The surface that the binder covered was a patch of strands and loops, rich in glutamate and threonine, with a short hydrophobic run of proline, alanine and tryptophan. It belonged to an (S)-ureidoglycine aminohydrolase cupin domain-containing protein from the fungal group leotiomyceta.

Target sequence: MPESQPNPTGSDEPSEVPFGKWDSFSWEEFPAWEGTKAIMFRSPDGKRVAGAFRESATATMTYPCDEFSYVTAGWIKAHVHGGETFTLKIGDCVYFTKGQTVDFECSEDYANVSVFLGSEPVTIV

Starting design, a helical minibinder of 92 residues: GYDSVESVVKAALAIADAAHEEMGTQVADSLDLYTAEEILEIAGVEESKVERIREILESGNISPEELNEIYRFARKLRRGVRRHDVELRERQ

All structures and binding effects described here were computed, and measurements at the bench might tell a different story. Each variant was built on the running best, which at first was the starting design.

The first variant put leucine in place of Val27, in a binder loop. The starting design could not be placed reliably on the target, so none of its residues had assignable contacts. Judged against the running best, the swap conferred essentially no change in predicted binding. The placement stayed uncertain, and an aliphatic side chain longer by one carbon offered no apparent advantage. Valine was retained.

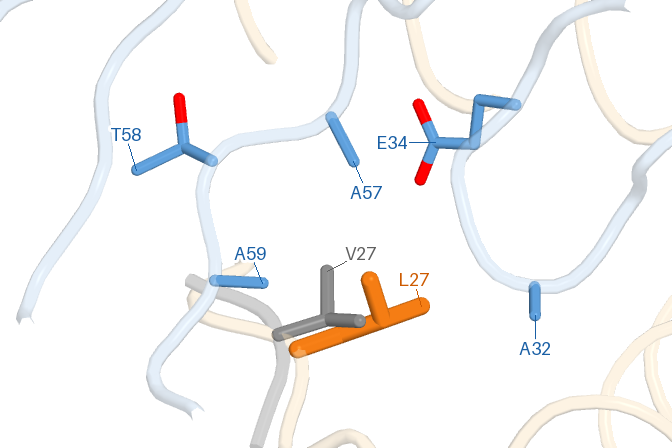
Leucine (orange) in place of binder Val27 (gray), with target residues Ala32, Glu34, Ala57, Thr58 and Ala59 in blue. The close-ups each come from a single predicted structure, whose polar contacts are dashed; some don't hold up in repeat predictions, and the text doesn't count them.

Tryptophan in place of Gln26 altered the neighbouring loop position, whose partners were likewise unknown. Introduced into the running best, the swap impaired modelled binding. The variant found no dependable position on the target either, so no contact could explain the cost of the bulky ring, and glutamine stayed.

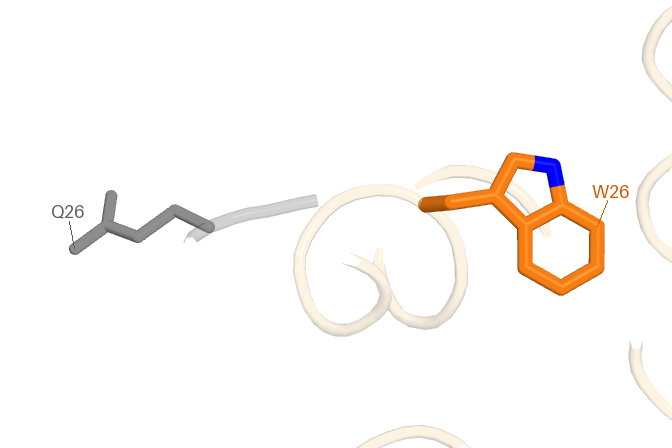
Tryptophan in place of binder Gln26, with the old binder laid onto the new pose and no target residue near enough to draw.

Another variant combined valine in place of Met23, in the binder's first helix, with phenylalanine in place of Gln26. Neither original residue had a defined partner. With these swaps, the binder was predicted to bind less readily. Its placement remained unresolved, and the pair was dropped. Both aromatic residues tried at position 26 had accompanied a loss, although here the removal of methionine could also have been responsible.

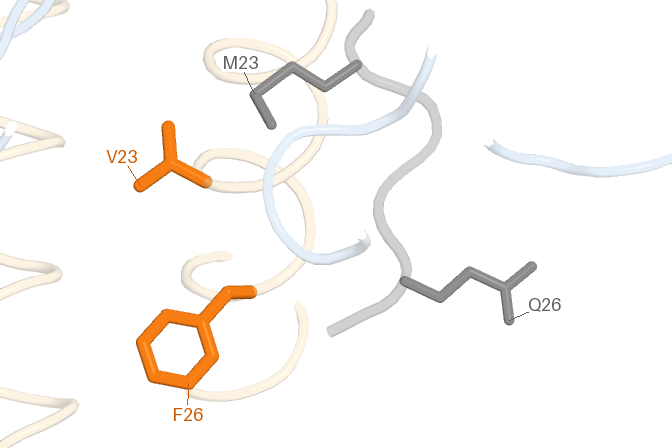
Valine in place of binder Met23 and phenylalanine in place of Gln26, with the old binder laid onto the new pose and no target residue within drawing range.

Histidine in place of Arg75 exchanged a long cationic side chain in the binder's fourth helix, as yet without assigned contacts, for a compact and mostly neutral ring. The computed consequence was binding preserved at about the same level, and arginine remained. With neither design settled on the target, the result said little about what this position could do in an ordered interface.

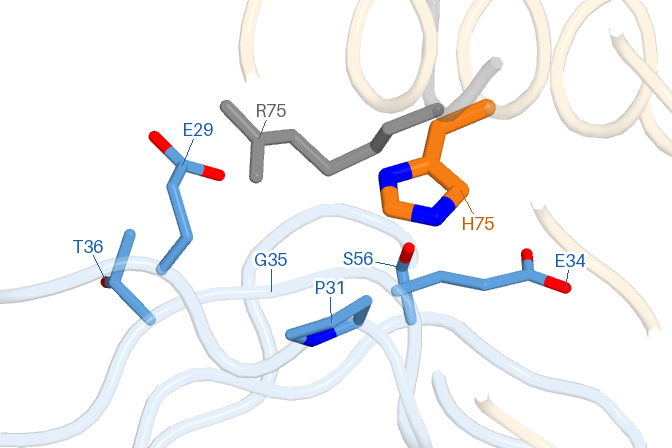
Histidine in place of binder Arg75, with target Glu29, Pro31, Glu34, Gly35, Thr36 and Ser56.

Glutamine in place of Thr25, in the binder loop, was paired with valine in place of Tyr71, in the fourth helix. What the old residues touched was again undetermined. In this variant, the binder's predicted hold on the target was weaker. No trustworthy arrangement emerged, and the loss could not be divided between the longer polar side chain and the missing ring. Neither swap was kept.

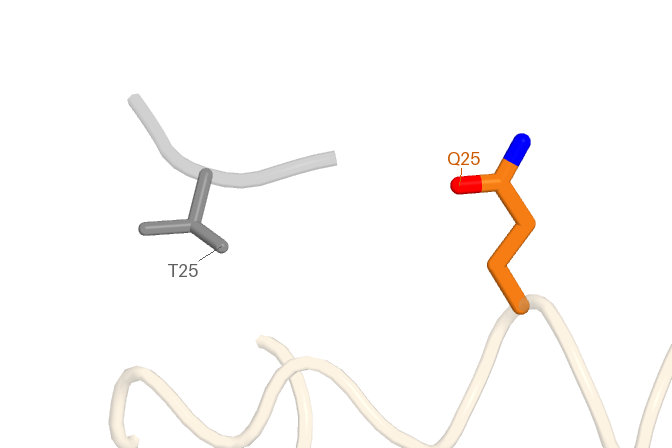
Glutamine in place of binder Thr25, with the old binder laid onto the new pose and no target residue close enough to appear.

Valine in place of Thr25 was then tried alone, replacing a hydroxyl with a methyl group on a residue that had no established partner. Judged against the running best, it conferred greatly improved predicted binding. The binder now took up a definite position, with Val25 resting against target Ala32 and Trp33. Threonine and valine are almost the same shape, so the likely reason was polarity: valine could cover these hydrophobic residues without the cost of stripping water from a hydroxyl. This variant became the running best.

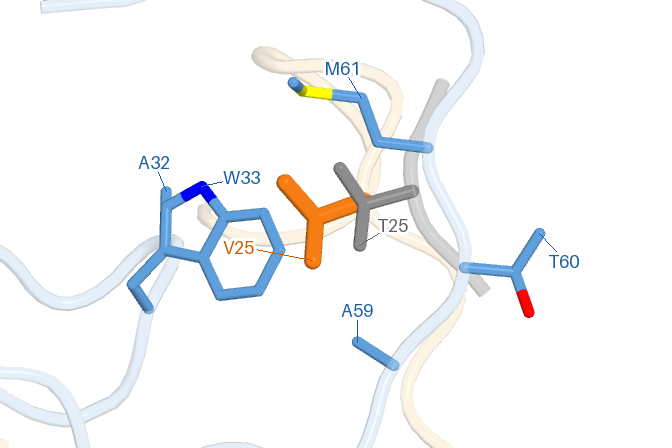
Valine in place of binder Thr25, with target Ala32, Trp33, Ala59, Thr60 and Met61.

Lysine in place of Asn68 changed a residue of the fourth helix that lay against target Glu29. Swapped into the running best, lysine impaired predicted binding. It still touched Glu29 but formed no salt bridge, despite the opposite charges, while binder Arg82 gained a contact with target Ala57. These contacts did not account for the loss. Asparagine was kept.

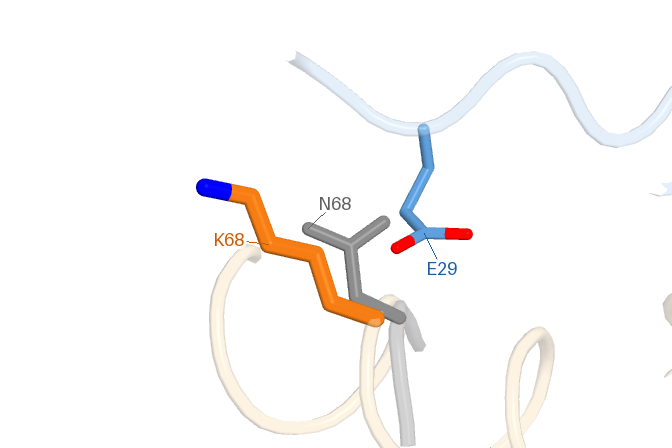
Lysine in place of binder Asn68, beside target Glu29.

Glutamine in place of Ala16 lengthened a side chain in the first helix that had made no lasting contact with the target. So altered, the binder was expected to bind more readily. Gln16 only grazed target Pro31 and Glu34, but other contacts shifted. Binder His20 traded a hydrogen bond to the backbone of Pro31 for one to Glu34, and binder Arg79 came to rest against target Ser56. The benefit may therefore have been indirect, arising from a better seating of the residues already present. The swap joined Val25 in the running best.

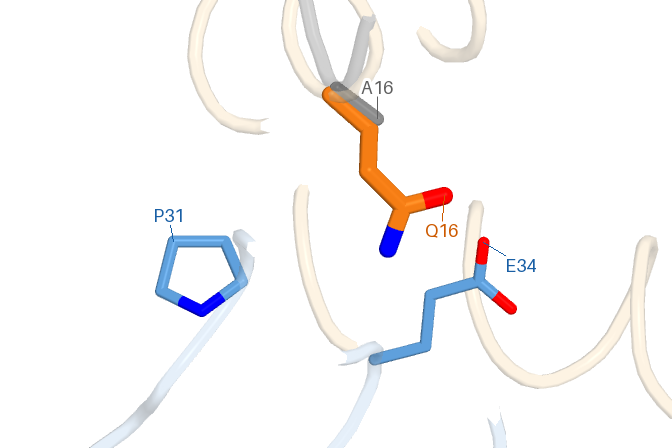
Glutamine in place of binder Ala16, with target Pro31 and Glu34.

Methionine in place of Ala19 came together with glutamine in place of Ala28. In the binder's first helix, Ala19 had sat against target Pro31, while loop residue Ala28 had shared a main-chain hydrogen bond with target Thr58. The predicted consequence was severely weakened binding. The binder lost its defined position, and both swaps were discarded. Crowding of Pro31 by methionine was a plausible cause, since a bond between backbones depends less directly on side-chain size, but the two effects were not separated.

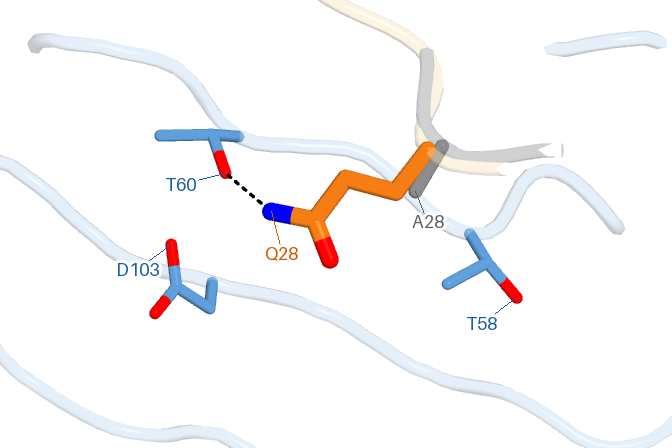
Glutamine in place of binder Ala28, with target Thr58, Thr60 and Asp103.

Serine in place of Asn68 shortened the binder side chain that adjoined target Glu29. In the serine variant, the modelled hold on the target was weaker. Ser68 kept the contact and even added a hydrogen bond to Glu29, but binder Arg75 lost its hydrogen bond to the backbone of target Gly35. With a longer and a shorter replacement both disfavoured, asparagine seemed to have a size and shape that suited the seating of this helix, and it stayed.

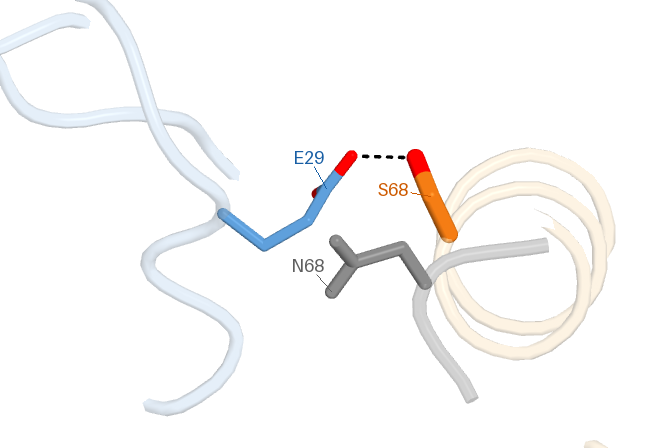
Serine in place of binder Asn68, beside target Glu29.

Histidine in place of Val27 brought a polar ring to a loop position that had only brushed target Glu34, Thr58 and Ala59. Compared with the running best, the swap conferred greatly diminished predicted binding. His27 made the same faint contacts, but binder Val25 no longer lay against target Ala32. The ring may have disturbed the loop and loosened that hydrophobic contact. The earlier tolerance of leucine fitted a preference for aliphatic residues here, though it came from a design with no settled placement. Valine remained.

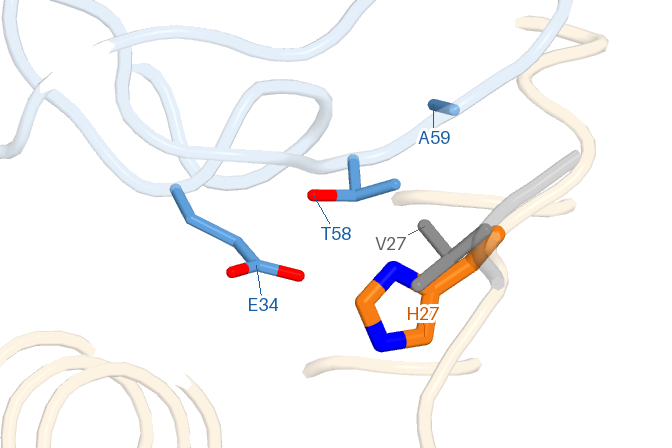
Histidine in place of binder Val27, with target Glu34, Thr58 and Ala59.

Isoleucine in place of Ala19 and lysine in place of His20 changed adjacent residues of the first helix. The alanine had met target Pro31, and the histidine had touched target Ala32 and Glu34, with a hydrogen bond to the latter. Swapped into the running best, the pair sharply impaired computed binding. The binder could no longer be placed with confidence, and the variant was set aside. Both variants that enlarged position 19 had ended this way, suggesting little room beside Pro31, although losing the histidine could have been just as damaging.

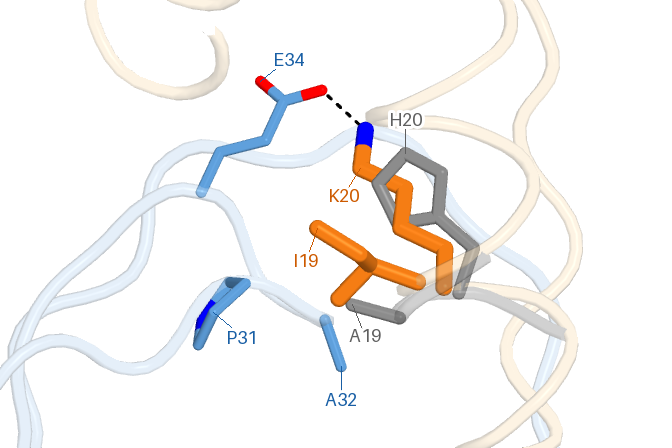
Lysine in place of binder His20 and isoleucine in place of Ala19, with target Pro31, Ala32 and Glu34.

Alanine in place of Arg75 truncated a binder side chain that formed a salt bridge with target Glu29, lay across Glu34 and Gly35, and hydrogen-bonded to the Gly35 backbone. Carrying this swap, the binder was predicted to bind far less readily. Ala75 kept only the contact with Glu34, and binder Arg79 parted from target Ser56. The reach, charge and hydrogen-bond donors of arginine all appeared to suit this acidic site, and it was retained. Histidine had presumably cost nothing earlier because that design had no settled interface to lose.

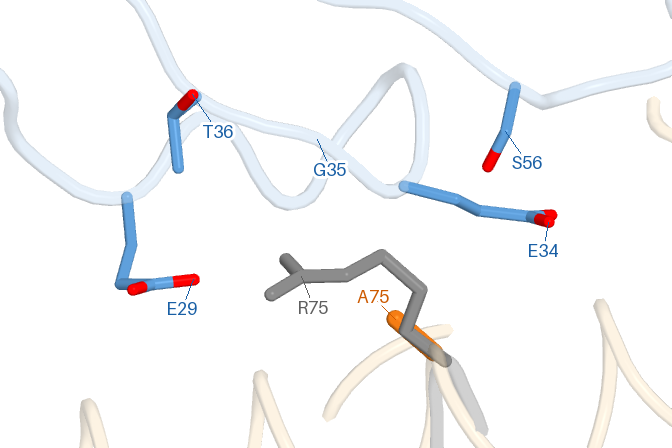
Alanine in place of binder Arg75, with target Glu29, Glu34, Gly35, Thr36 and Ser56.

Arginine in place of Tyr71 added a positive charge to the fourth helix, where tyrosine had leaned on target Pro31. The modelled consequence was greatly weakened binding. Arg71 still reached Pro31, but binder Arg75, Arg78 and Arg79 lost their close packing with target Gly35, Glu34 and Ser56, respectively. Aromatic rings pair well with proline, and this one probably helped to position the helix, a reading consistent with the earlier double swap that included valine here. Tyrosine stayed.

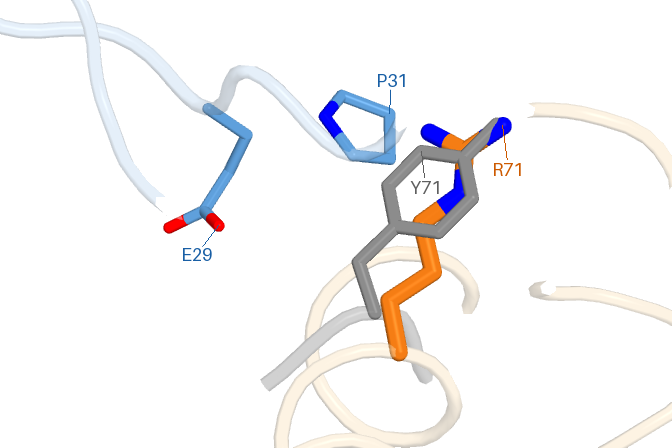
Arginine in place of binder Tyr71, with target Glu29 and Pro31.

Lysine in place of Ala28 was combined with arginine in place of Val86. The alanine had been joined to target Thr58 by a main-chain hydrogen bond, whereas the valine, far along the fourth helix, had no persistent partner. In this variant, the binder's predicted hold was stronger. Lys28 preserved the backbone bond and also nestled against Thr58. Arg86 formed a salt bridge with target Glu105 and a hydrogen bond to the backbone of Cys106. Elsewhere, binder Gln26 settled against target Thr60, binder Arg83 met target Glu108, and binder Arg89 also made a salt bridge to Glu105. Long cationic side chains probably complemented the acidic surface, though neither swap could be credited alone. Both were carried forward.

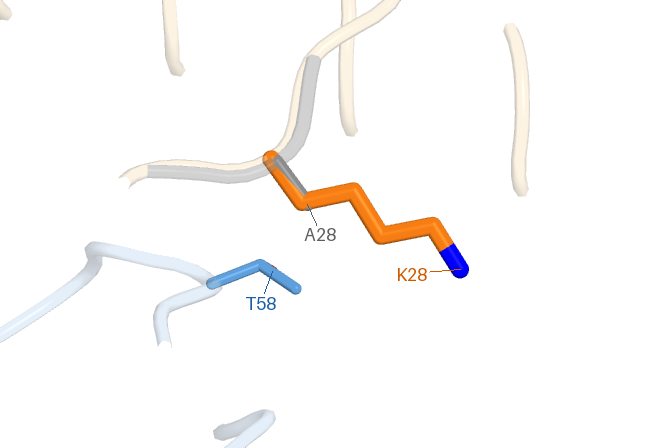
Lysine in place of binder Ala28, beside target Thr58.

Tryptophan in place of Tyr71 enlarged the binder ring that rested on target Pro31. Judged against the running best, it conferred no appreciable change in predicted binding. Trp71 maintained the proline contact and extended to target Glu29. Either aromatic residue apparently met the needs of this position, and tyrosine was left in place.

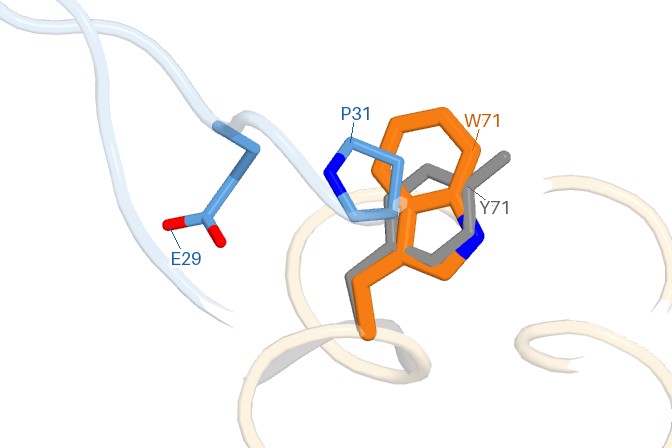
Tryptophan in place of binder Tyr71, with target Glu29 and Pro31.

The best design overall carried glutamine in place of Ala16, valine in place of Thr25, lysine in place of Ala28 and arginine in place of Val86. It ranked far above the start in predicted binding, and its interface was modelled with confidence.

Its sequence: GYDSVESVVKAALAIQDAAHEEMGVQVKDSLDLYTAEEILEIAGVEESKVERIREILESGNISPEELNEIYRFARKLRRGVRRHDRELRERQ

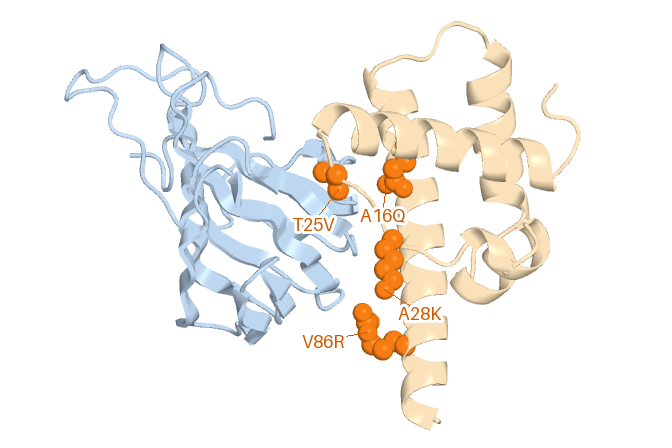
The whole final complex, with the target in pale blue, the binder in pale orange and the side chains that differ from the start as orange spheres.

Against this target, the predictions favoured a small hydrophobic contact supported by extensive charge pairing. Target Pro31, Ala32 and Trp33 were best covered by valine at binder position 25, an aromatic ring at 71 and probably a small residue at 19, with Met23 touching both Ala32 and target Ile124. The binder loop paired its backbone at positions 26 and 28 with target Thr60 and Thr58, and an aliphatic residue suited position 27 between them. Glutamine was preferred to alanine at 16, perhaps because it helped His20 to engage target Glu34.

Arginines along the binder's fourth helix supplied the charge. Arg72 and Arg75 paired with target Glu29, Arg78 and Arg82 with Glu34, Arg79 and Arg83 with Glu108, and Arg86 and Arg89 with Glu105. Positive charge was favoured at 28 and 86 taken together, but disfavoured at 68, where asparagine did best, and at 71. The predictions also argued against truncating Arg75, against polar residues at 25 and against histidine at 27. Less firmly, they weighed against aromatic residues at 26 and added bulk at 19.